Mutating a nanobody against a transcription termination factor 2-like protein

The surface that the nanobody covered combined a positively charged stretch near the target's N-terminus, a helix with its neighbouring loop, and a tryptophan at the end of the chain. The target was a transcription termination factor 2-like protein from Rhipicephalinae ticks, possibly just one domain of it. All structures and binding outcomes here were predicted by computer, and none was measured.

Target sequence: MTRRKIKTLLDMLLKVREESNNQDKSVVVSRWTSLLSLVRHHLERRGIPSVTIQGSVPGHQRASYVAKFNEQRGGPTVMLLSLEAGGVGLNLVGGNHMFVLDVHW

Starting nanobody: QVQLVESGGGLVQAGGSLRLSCAASGSWDGEEFAGWYRQAPGKQRDFLAVITPSQPPDYADSVKGRFTISRDNAKNTAYLQMNSLKVEDTAVYYCAAIDPDDPDPQYWGQGTQVTVSS

Backbone model:
Amino acid sequence: MTRRKIKTLLDMLLKVREESNNQDKSVVVSRWTSLLSLVRHHLERRGIPSVTIQGSVPGHQRASYVAKFNEQRGGPTVMLLSLEAGGVGLNLVGGNHMFVLDVHW
Amino acid sequence: QVQLVESGGGLVQAGGSLRLSCAASGSWDGEEFAGWYRQAPGKQRDFLAVITPSQPPDYADSVKGRFTISRDNAKNTAYLQMNSLKVEDTAVYYCAAIDPDDPDPQYWGQGTQVTVSS
């Protein structure tokens, strides 16, 4: 079942990318960093740029990743965000869509 | 194709420990994710733990702190150390391999029975 949910997510991300001519940005949230790692793997294979914020990513690195994601033009179009990192109040004004992977493995 | 064989199950008293092994063969190249699941009679297969090449392991809440997943890439083997076992841990335990490059279903072993008596 986990593989169907990942496929569905990837299909939605690709659809967002196509319909917005690569302009819209998406935030993908999961409690499971291993699922985010799997999603990142598939994004890389498709040439879709992404950044990952998880665990205790140092503040300056986190700020850099958020700034790149929030750029109006260019930068990564997908933010992969662990649930624990999302609880620290990140400002993701660049994001147009949010997807929550609320399933287990 | 990857083939998986679980071992290490058995009968154990509540509070006891068991270590399960999952030996992989075939075209495993060490990039696969390894996972453990279990299925009690009449229930769906439940996720327990997963280990990847690059991230700390993830655990289901029901086993966190009691179970530890590990792997030995040289032996293509994953392990599940189960401590403080409870009667509700009684189930058939399955290992799984997830090939991140392959969109097809997870690969499963045949399972090993764990029975926890009070």

Residues are numbered sequentially along each chain, without an antibody numbering scheme. Each variant was made from, and compared with, the parent sequence, meaning the best design up to that point.

The first variant, p.Asp104Leu, changed a residue in the binder's CDR3 loop whose backbone hydrogen-bonded to the target's Arg3. The prediction placed it below the parent sequence, and the model found no reliable way to seat it. A backbone bond needs no particular side chain, so that contact alone did not explain the decline.

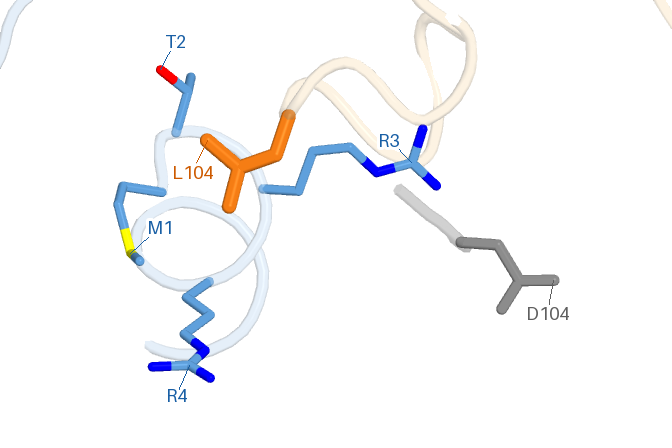
The p.Asp104Leu variant overlaid on the parent's pose near target Met1 to Arg4, with the old side chain gray, the new one orange and target residues blue. Throughout, dashed lines are the polar contacts of just the one model drawn; some don't hold up in repeat predictions, and the text doesn't count them.

In CDR2, p.Pro56Asn replaced a proline that only grazed the target's Thr33. Predicted binding improved greatly. Asn56 hydrogen-bonded to target Thr33 and Ser37, suggesting that an amide suited these helix hydroxyls, which a proline ring cannot bond to. This variant became the parent sequence.

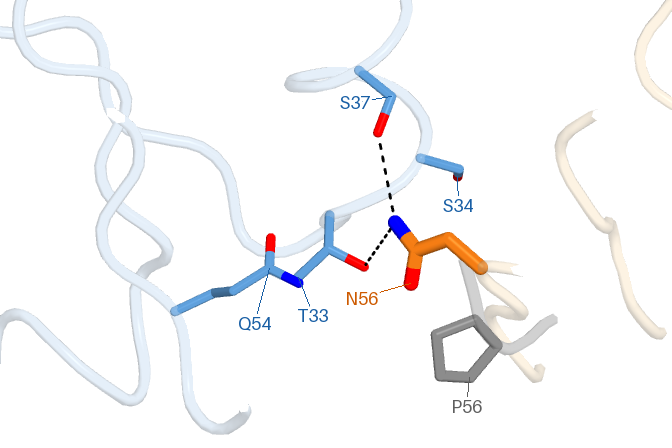
The p.Pro56Asn mutation with target Thr33, Ser34, Ser37 and Gln54.

The mutation p.Phe33Leu shrank a CDR1 side chain that rested against target Ser34, Ser37, Leu38 and Trp105. It left the modelled hold about as it was. Leu33 kept only Trp105, and the binder's Pro100 and Asp101 let go of the target's His41 and His42. Possibly in compensation, binder Thr52 and Pro100 reached Leu38, and Asn56 settled against Ser37. The parent sequence stayed.

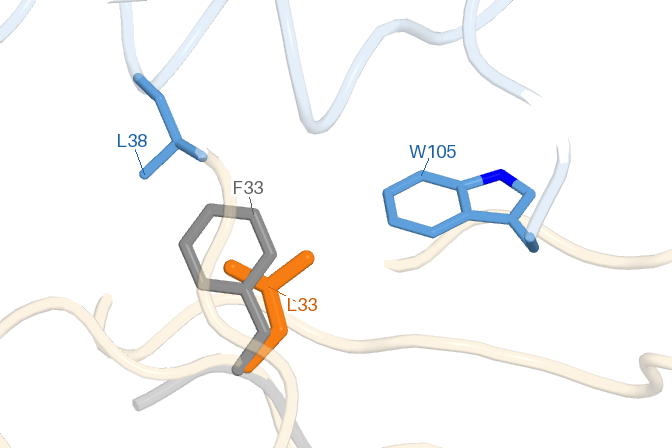
The p.Phe33Leu mutation by target Leu38 and Trp105, with the old binder overlaid on the new pose.

Next came p.Asp58Tyr together with p.Pro100Ala. In CDR2, Asp58 lay against target Trp32 and Ser34 and hydrogen-bonded to both the backbone and side chains of Thr33 and Ser34. In CDR3, Pro100 touched target His41 and bonded to His42 through its own backbone. The pair looked like a large step backward in the prediction. No dependable complex emerged, and this variant alone could not separate the two mutations.

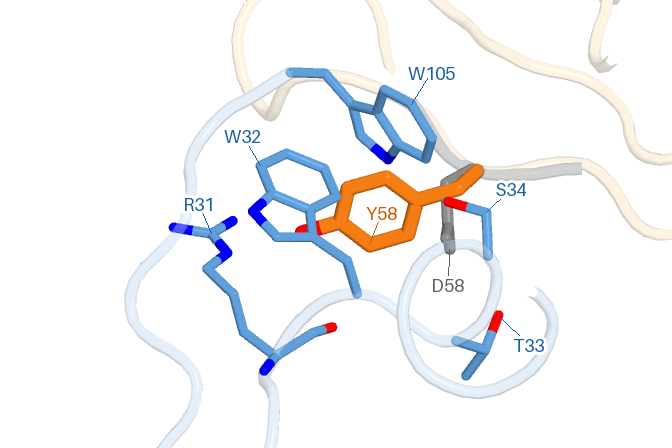
The p.Asp58Tyr mutation overlaid on the parent's pose, with target Arg31 to Ser34 and Trp105.

With p.Thr52Leu, a CDR2 residue touching target Ser34 became larger and lost its hydroxyl. The model ranked it below the parent sequence. Leu52 still touched Ser34, but binder Asp104 lost a hydrogen bond to the backbone of target Arg3. Leucine may have fitted this polar spot poorly, though the local contacts offered no clear explanation.

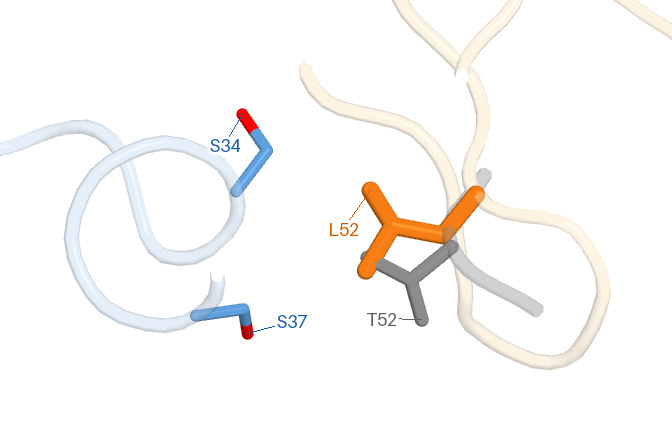
The p.Thr52Leu mutation beside target Ser34 and Ser37.

Another variant combined p.Val50Ala and p.Asp58Ser, both in CDR2. Val50 leaned on the target's Trp105, while Asp58 bonded to its Thr33 and Ser34. Computed binding weakened sharply, and the placement became uncertain. Alanine would cover less of the tryptophan, and serine lacks aspartate's charge and reach, so either could have contributed.

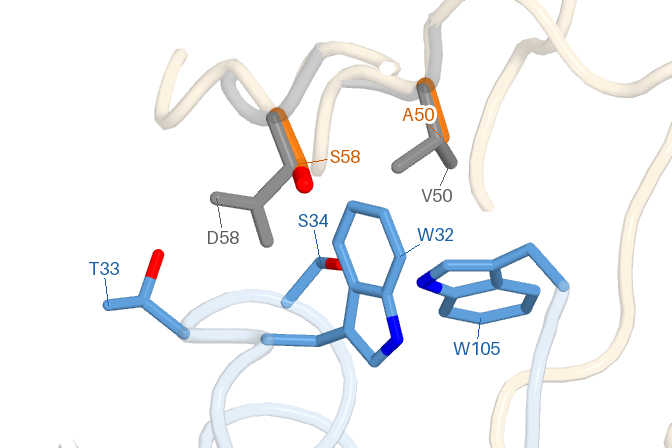
The p.Val50Ala and p.Asp58Ser mutations overlaid on the parent's pose, with target Trp32, Thr33, Ser34 and Trp105.

In CDR3, p.Ile98Thr altered another residue lying against target Trp105. It left the predicted grip looser. Thr98 scarcely reached the ring, binder Pro103 lost target Thr2 and Leu38, and binder Asp104 no longer rested on Met1. A smaller, more polar side chain probably made a poorer partner for the tryptophan.

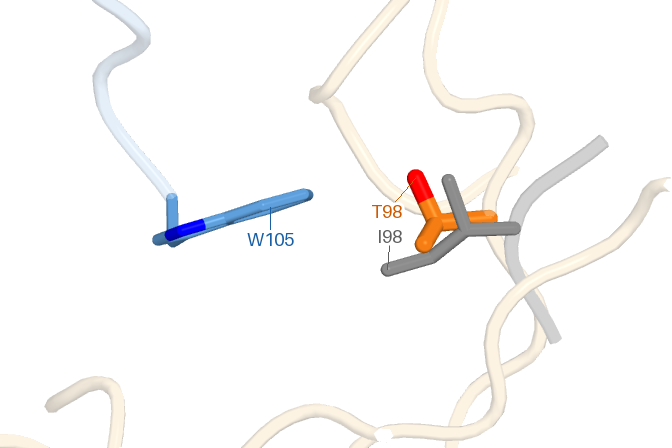
The p.Ile98Thr mutation by target Trp105, with the old binder overlaid on the new pose.

Then p.Asp58Tyr was tried alone, replacing the carboxylate that bonded to target Thr33 and Ser34. In the model, this was a big step backward. It had no trustworthy pose, so the tyrosine was enough to cause a large decline without p.Pro100Ala. Aspartate is well suited to accepting bonds from backbone amides at the start of a helix, a job that a bulky ring probably could not do.

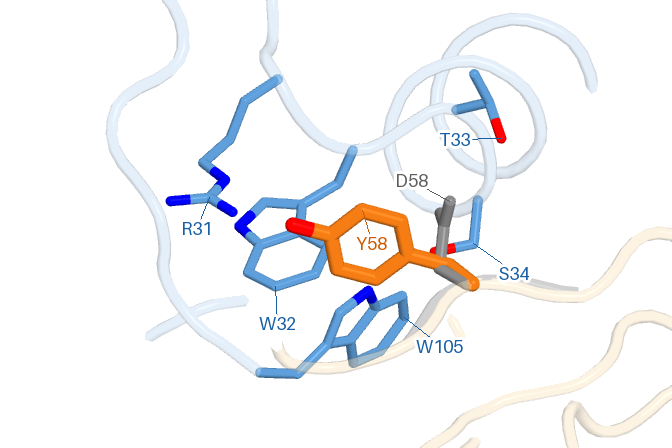
The single p.Asp58Tyr variant overlaid on the parent's pose, with target Arg31 to Ser34 and Trp105.

The mutation p.Asp104Phe revisited a CDR3 residue that now lay along target Met1, Thr2 and Arg3, bonding to their backbone. The prediction put it roughly level with the parent sequence. Phe104 found no lasting contact, and the pose shifted. The binder gave up target His41 and His42, while its Phe33, Asn56 and Pro100 gained contacts with Leu35, Ser37 and Leu38, respectively. These may have offset the losses, and the parent sequence was retained.

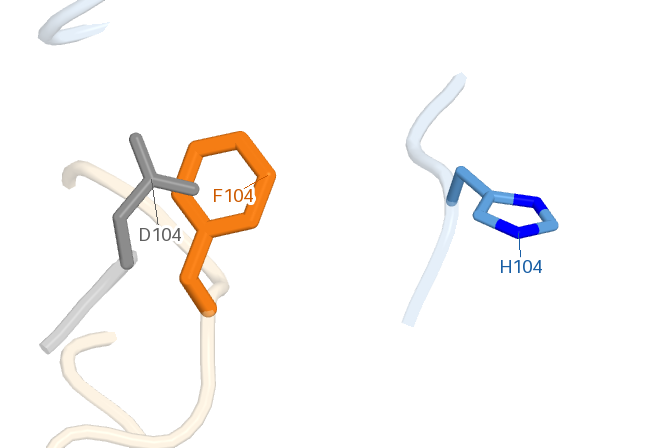
The p.Asp104Phe mutation near target His104, with the old binder overlaid on the new pose.

Nearby, p.Asp102Ala removed a CDR3 side chain that touched target Arg3 and formed a salt bridge with it. Predicted binding improved. Ala102 had no consistent partner, and the binder again traded His41 and His42 for contacts with Leu35, Ser37 and Leu38. That exchange had also appeared in a neutral variant, so it did not fully explain the gain. Removing one charge from an acidic loop may have helped. This became the parent sequence.

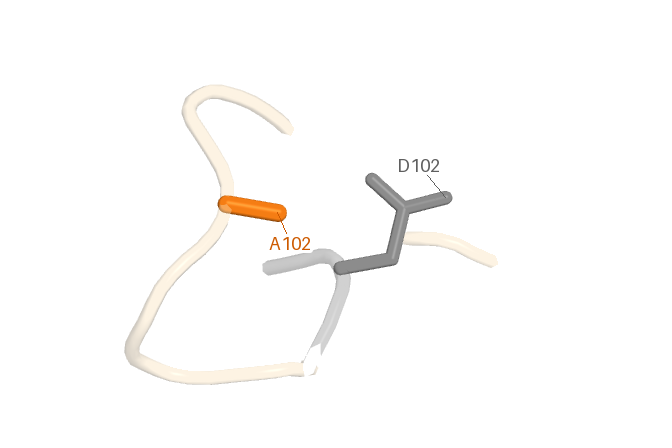
The p.Asp102Ala mutation, with the old binder overlaid on the new pose and no target residue close enough to draw.

On this background, p.Phe33Leu was tried again, with Phe33 now touching target Ser34, Leu35, Leu38 and Trp105. The modelled hold loosened. Leu33 retained only Trp105, and although binder Thr52 gained Leu38, Pro100 lost it. There seemed to be less compensation for the missing ring this time.

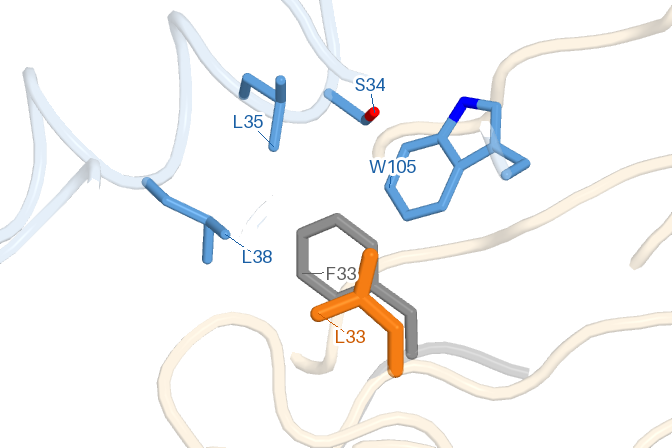
The p.Phe33Leu mutation with target Ser34, Leu35, Leu38 and Trp105.

The following variant paired p.Phe33Leu with p.Pro103Ile. Phe33 had those same contacts, while Pro103 in CDR3 merely brushed the target's His104. The combination looked like an improvement in the prediction. Ile103 nestled among target Ile6, Leu35, Val103 and Trp105, and Leu33 touched Leu38 and Trp105. Binder Asp101 swapped a packing contact with Ile6 for a backbone hydrogen bond, Asp104 gained a salt bridge to Arg3, and Thr52 took over Leu38 from Pro100. Since p.Phe33Leu alone had hurt this parent, the gain probably came from isoleucine filling a hydrophobic patch, though it was never tested without Leu33. Both mutations entered the parent sequence.

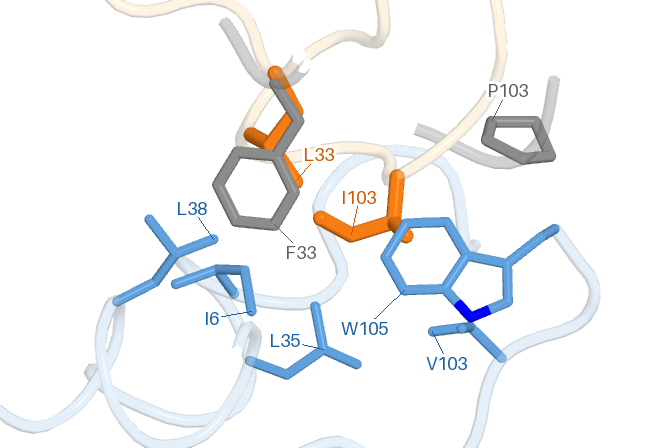
The p.Phe33Leu and p.Pro103Ile mutations among target Ile6, Leu35, Leu38, Val103 and Trp105, with the old binder overlaid on the new pose.

Next, p.Leu33Asn put an amide where the binder's leucine met target Leu38 and Trp105. The model placed it far below the parent sequence and could not position it reliably. Asparagine is close to leucine in size, so polarity between these greasy neighbours was the likely problem.

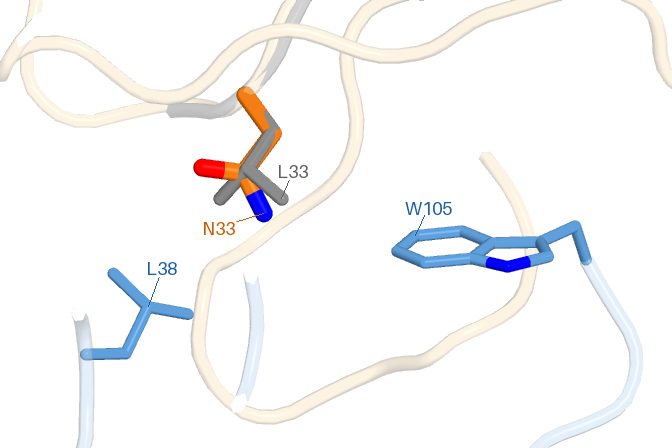
The p.Leu33Asn variant overlaid on the parent's pose, with target Leu38 and Trp105.

In CDR3, p.Asp101Tyr changed a residue that touched target Arg4, made backbone-to-backbone bonds with Lys5 and Ile6, and bonded through its side chain to the backbone of Ile6 and Lys7. Computed binding weakened. Tyr101 extended the backbone pairing to Lys7, touched Lys7 and Leu10, and hydrogen-bonded to His42, while binder Pro100 regained Leu38. These additions apparently could not replace a carboxylate capping the start of a positively charged helix.

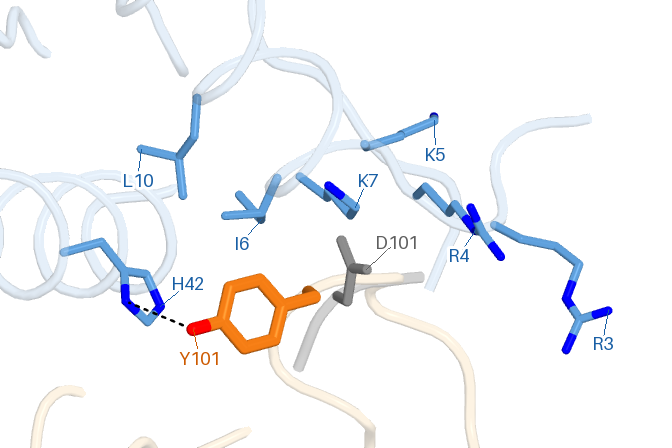
The p.Asp101Tyr mutation with target Arg3 to Lys7, Leu10 and His42.

The mutations p.Tyr59Asp and p.Ile98Leu were made together. Tyr59 in CDR2 had only a glancing contact with target Trp32, and Ile98 sat against Trp105. They left the predicted hold much looser, with no convincing placement. A new charge beside the binder's Asp58 or altered branching beside Trp105 could have been responsible.

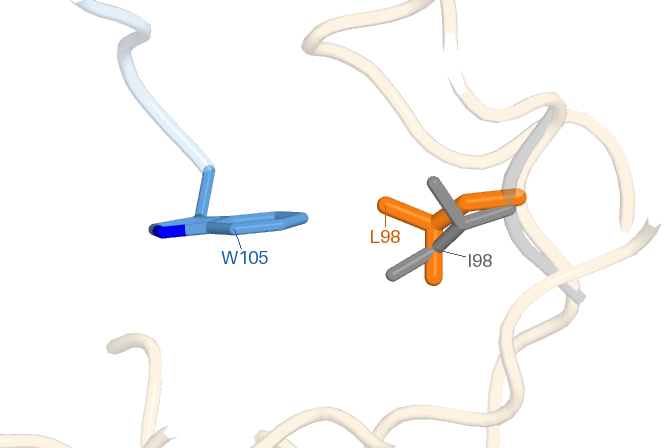
The p.Ile98Leu mutation overlaid on the parent's pose beside target Trp105.

With p.Asp58Asn, the binder residue bonding to target Thr33 and Ser34 kept its shape but lost its charge. The modelled result was a large step backward, without a credible pose. Asparagine swaps an accepting oxygen for a donor group, which suggested that this site needed the full carboxylate.

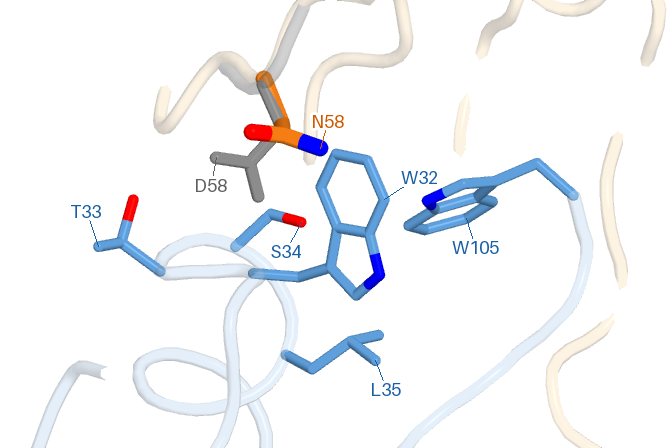
The p.Asp58Asn variant overlaid on the parent's pose, with target Trp32 to Leu35 and Trp105.

Another CDR3 variant joined p.Pro100Lys and p.Ala102Ser. Pro100 lightly touched target Ile6 and Leu38, while Ala102 by now lay against Arg3 and used its backbone to bond to Arg3 and Lys5. The prediction ranked it below the parent sequence. Both new residues only skimmed the target, and binder Asp104 lost its salt bridge to Arg3. Either mutation might have unsettled the loop, and lysine added positive charge near an already basic surface.

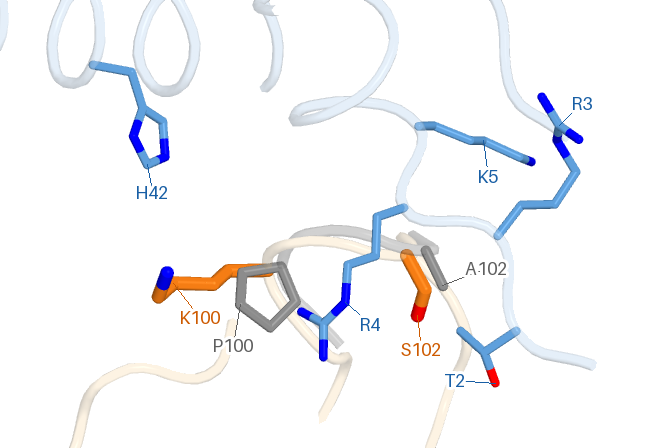
The p.Pro100Lys and p.Ala102Ser mutations with target Thr2 to Lys5 and His42.

The mutation p.Asp58Met offered a flexible, nonpolar side chain where the binder's aspartate touched target Trp32 and bonded to Thr33 and Ser34. Predicted binding fell steeply, and the model settled on no reliable complex. Methionine presumably could not supply those hydrogen bonds.

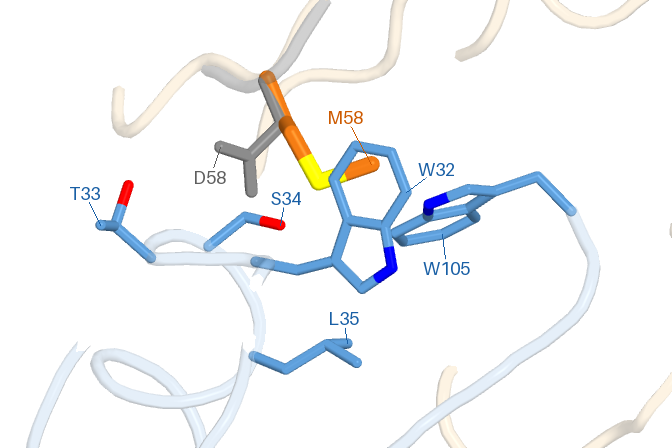
The p.Asp58Met variant overlaid on the parent's pose, with target Trp32 to Leu35 and Trp105.

The best design overall carried p.Phe33Leu, p.Pro56Asn, p.Asp102Ala and p.Pro103Ile. It was predicted to bind far better than the starting nanobody, with a confidently modelled interface.

Final nanobody: QVQLVESGGGLVQAGGSLRLSCAASGSWDGEELAGWYRQAPGKQRDFLAVITPSQNPDYADSVKGRFTISRDNAKNTAYLQMNSLKVEDTAVYYCAAIDPDAIDPQYWGQGTQVTVSS

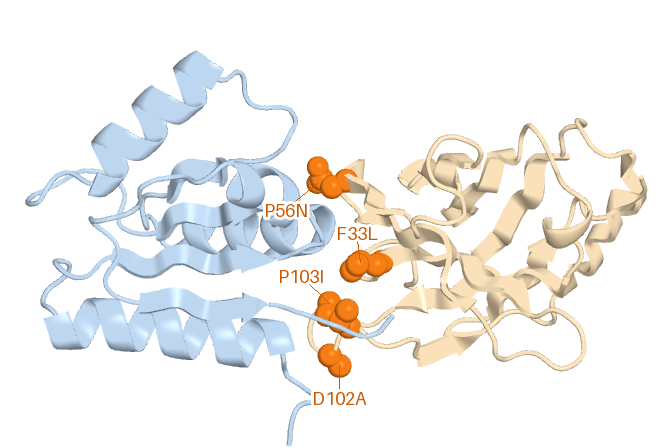
The whole final complex, with the target pale blue, the binder pale orange and the side chains that differ from the start as orange spheres.

Against this target, the predictions favored a hydrophobic surround for Trp105, supplied by binder Leu33, Tyr37, Phe47, Val50, Ile98 and Ile103, with Ile103 also reaching the patch around target Ile6 and Leu35. They favored an amide at binder position 56 beside target Ser37, and aspartates at 58 and 101, each apparently capping a target helix. Alanine was preferred to aspartate at 102, where the backbone ended up pairing with target Arg3. Binder Asp61 and Asp104 formed salt bridges with target Arg31 and Arg3, although the evidence at 104 was mixed.

Above all, the predictions argued against replacing the binder's Asp58, since every variant that did so fared far worse. They also disfavored the polar substitutions tried at 33 and 98, leucine at 52, and tyrosine at 101, even though that ring reached more of the target.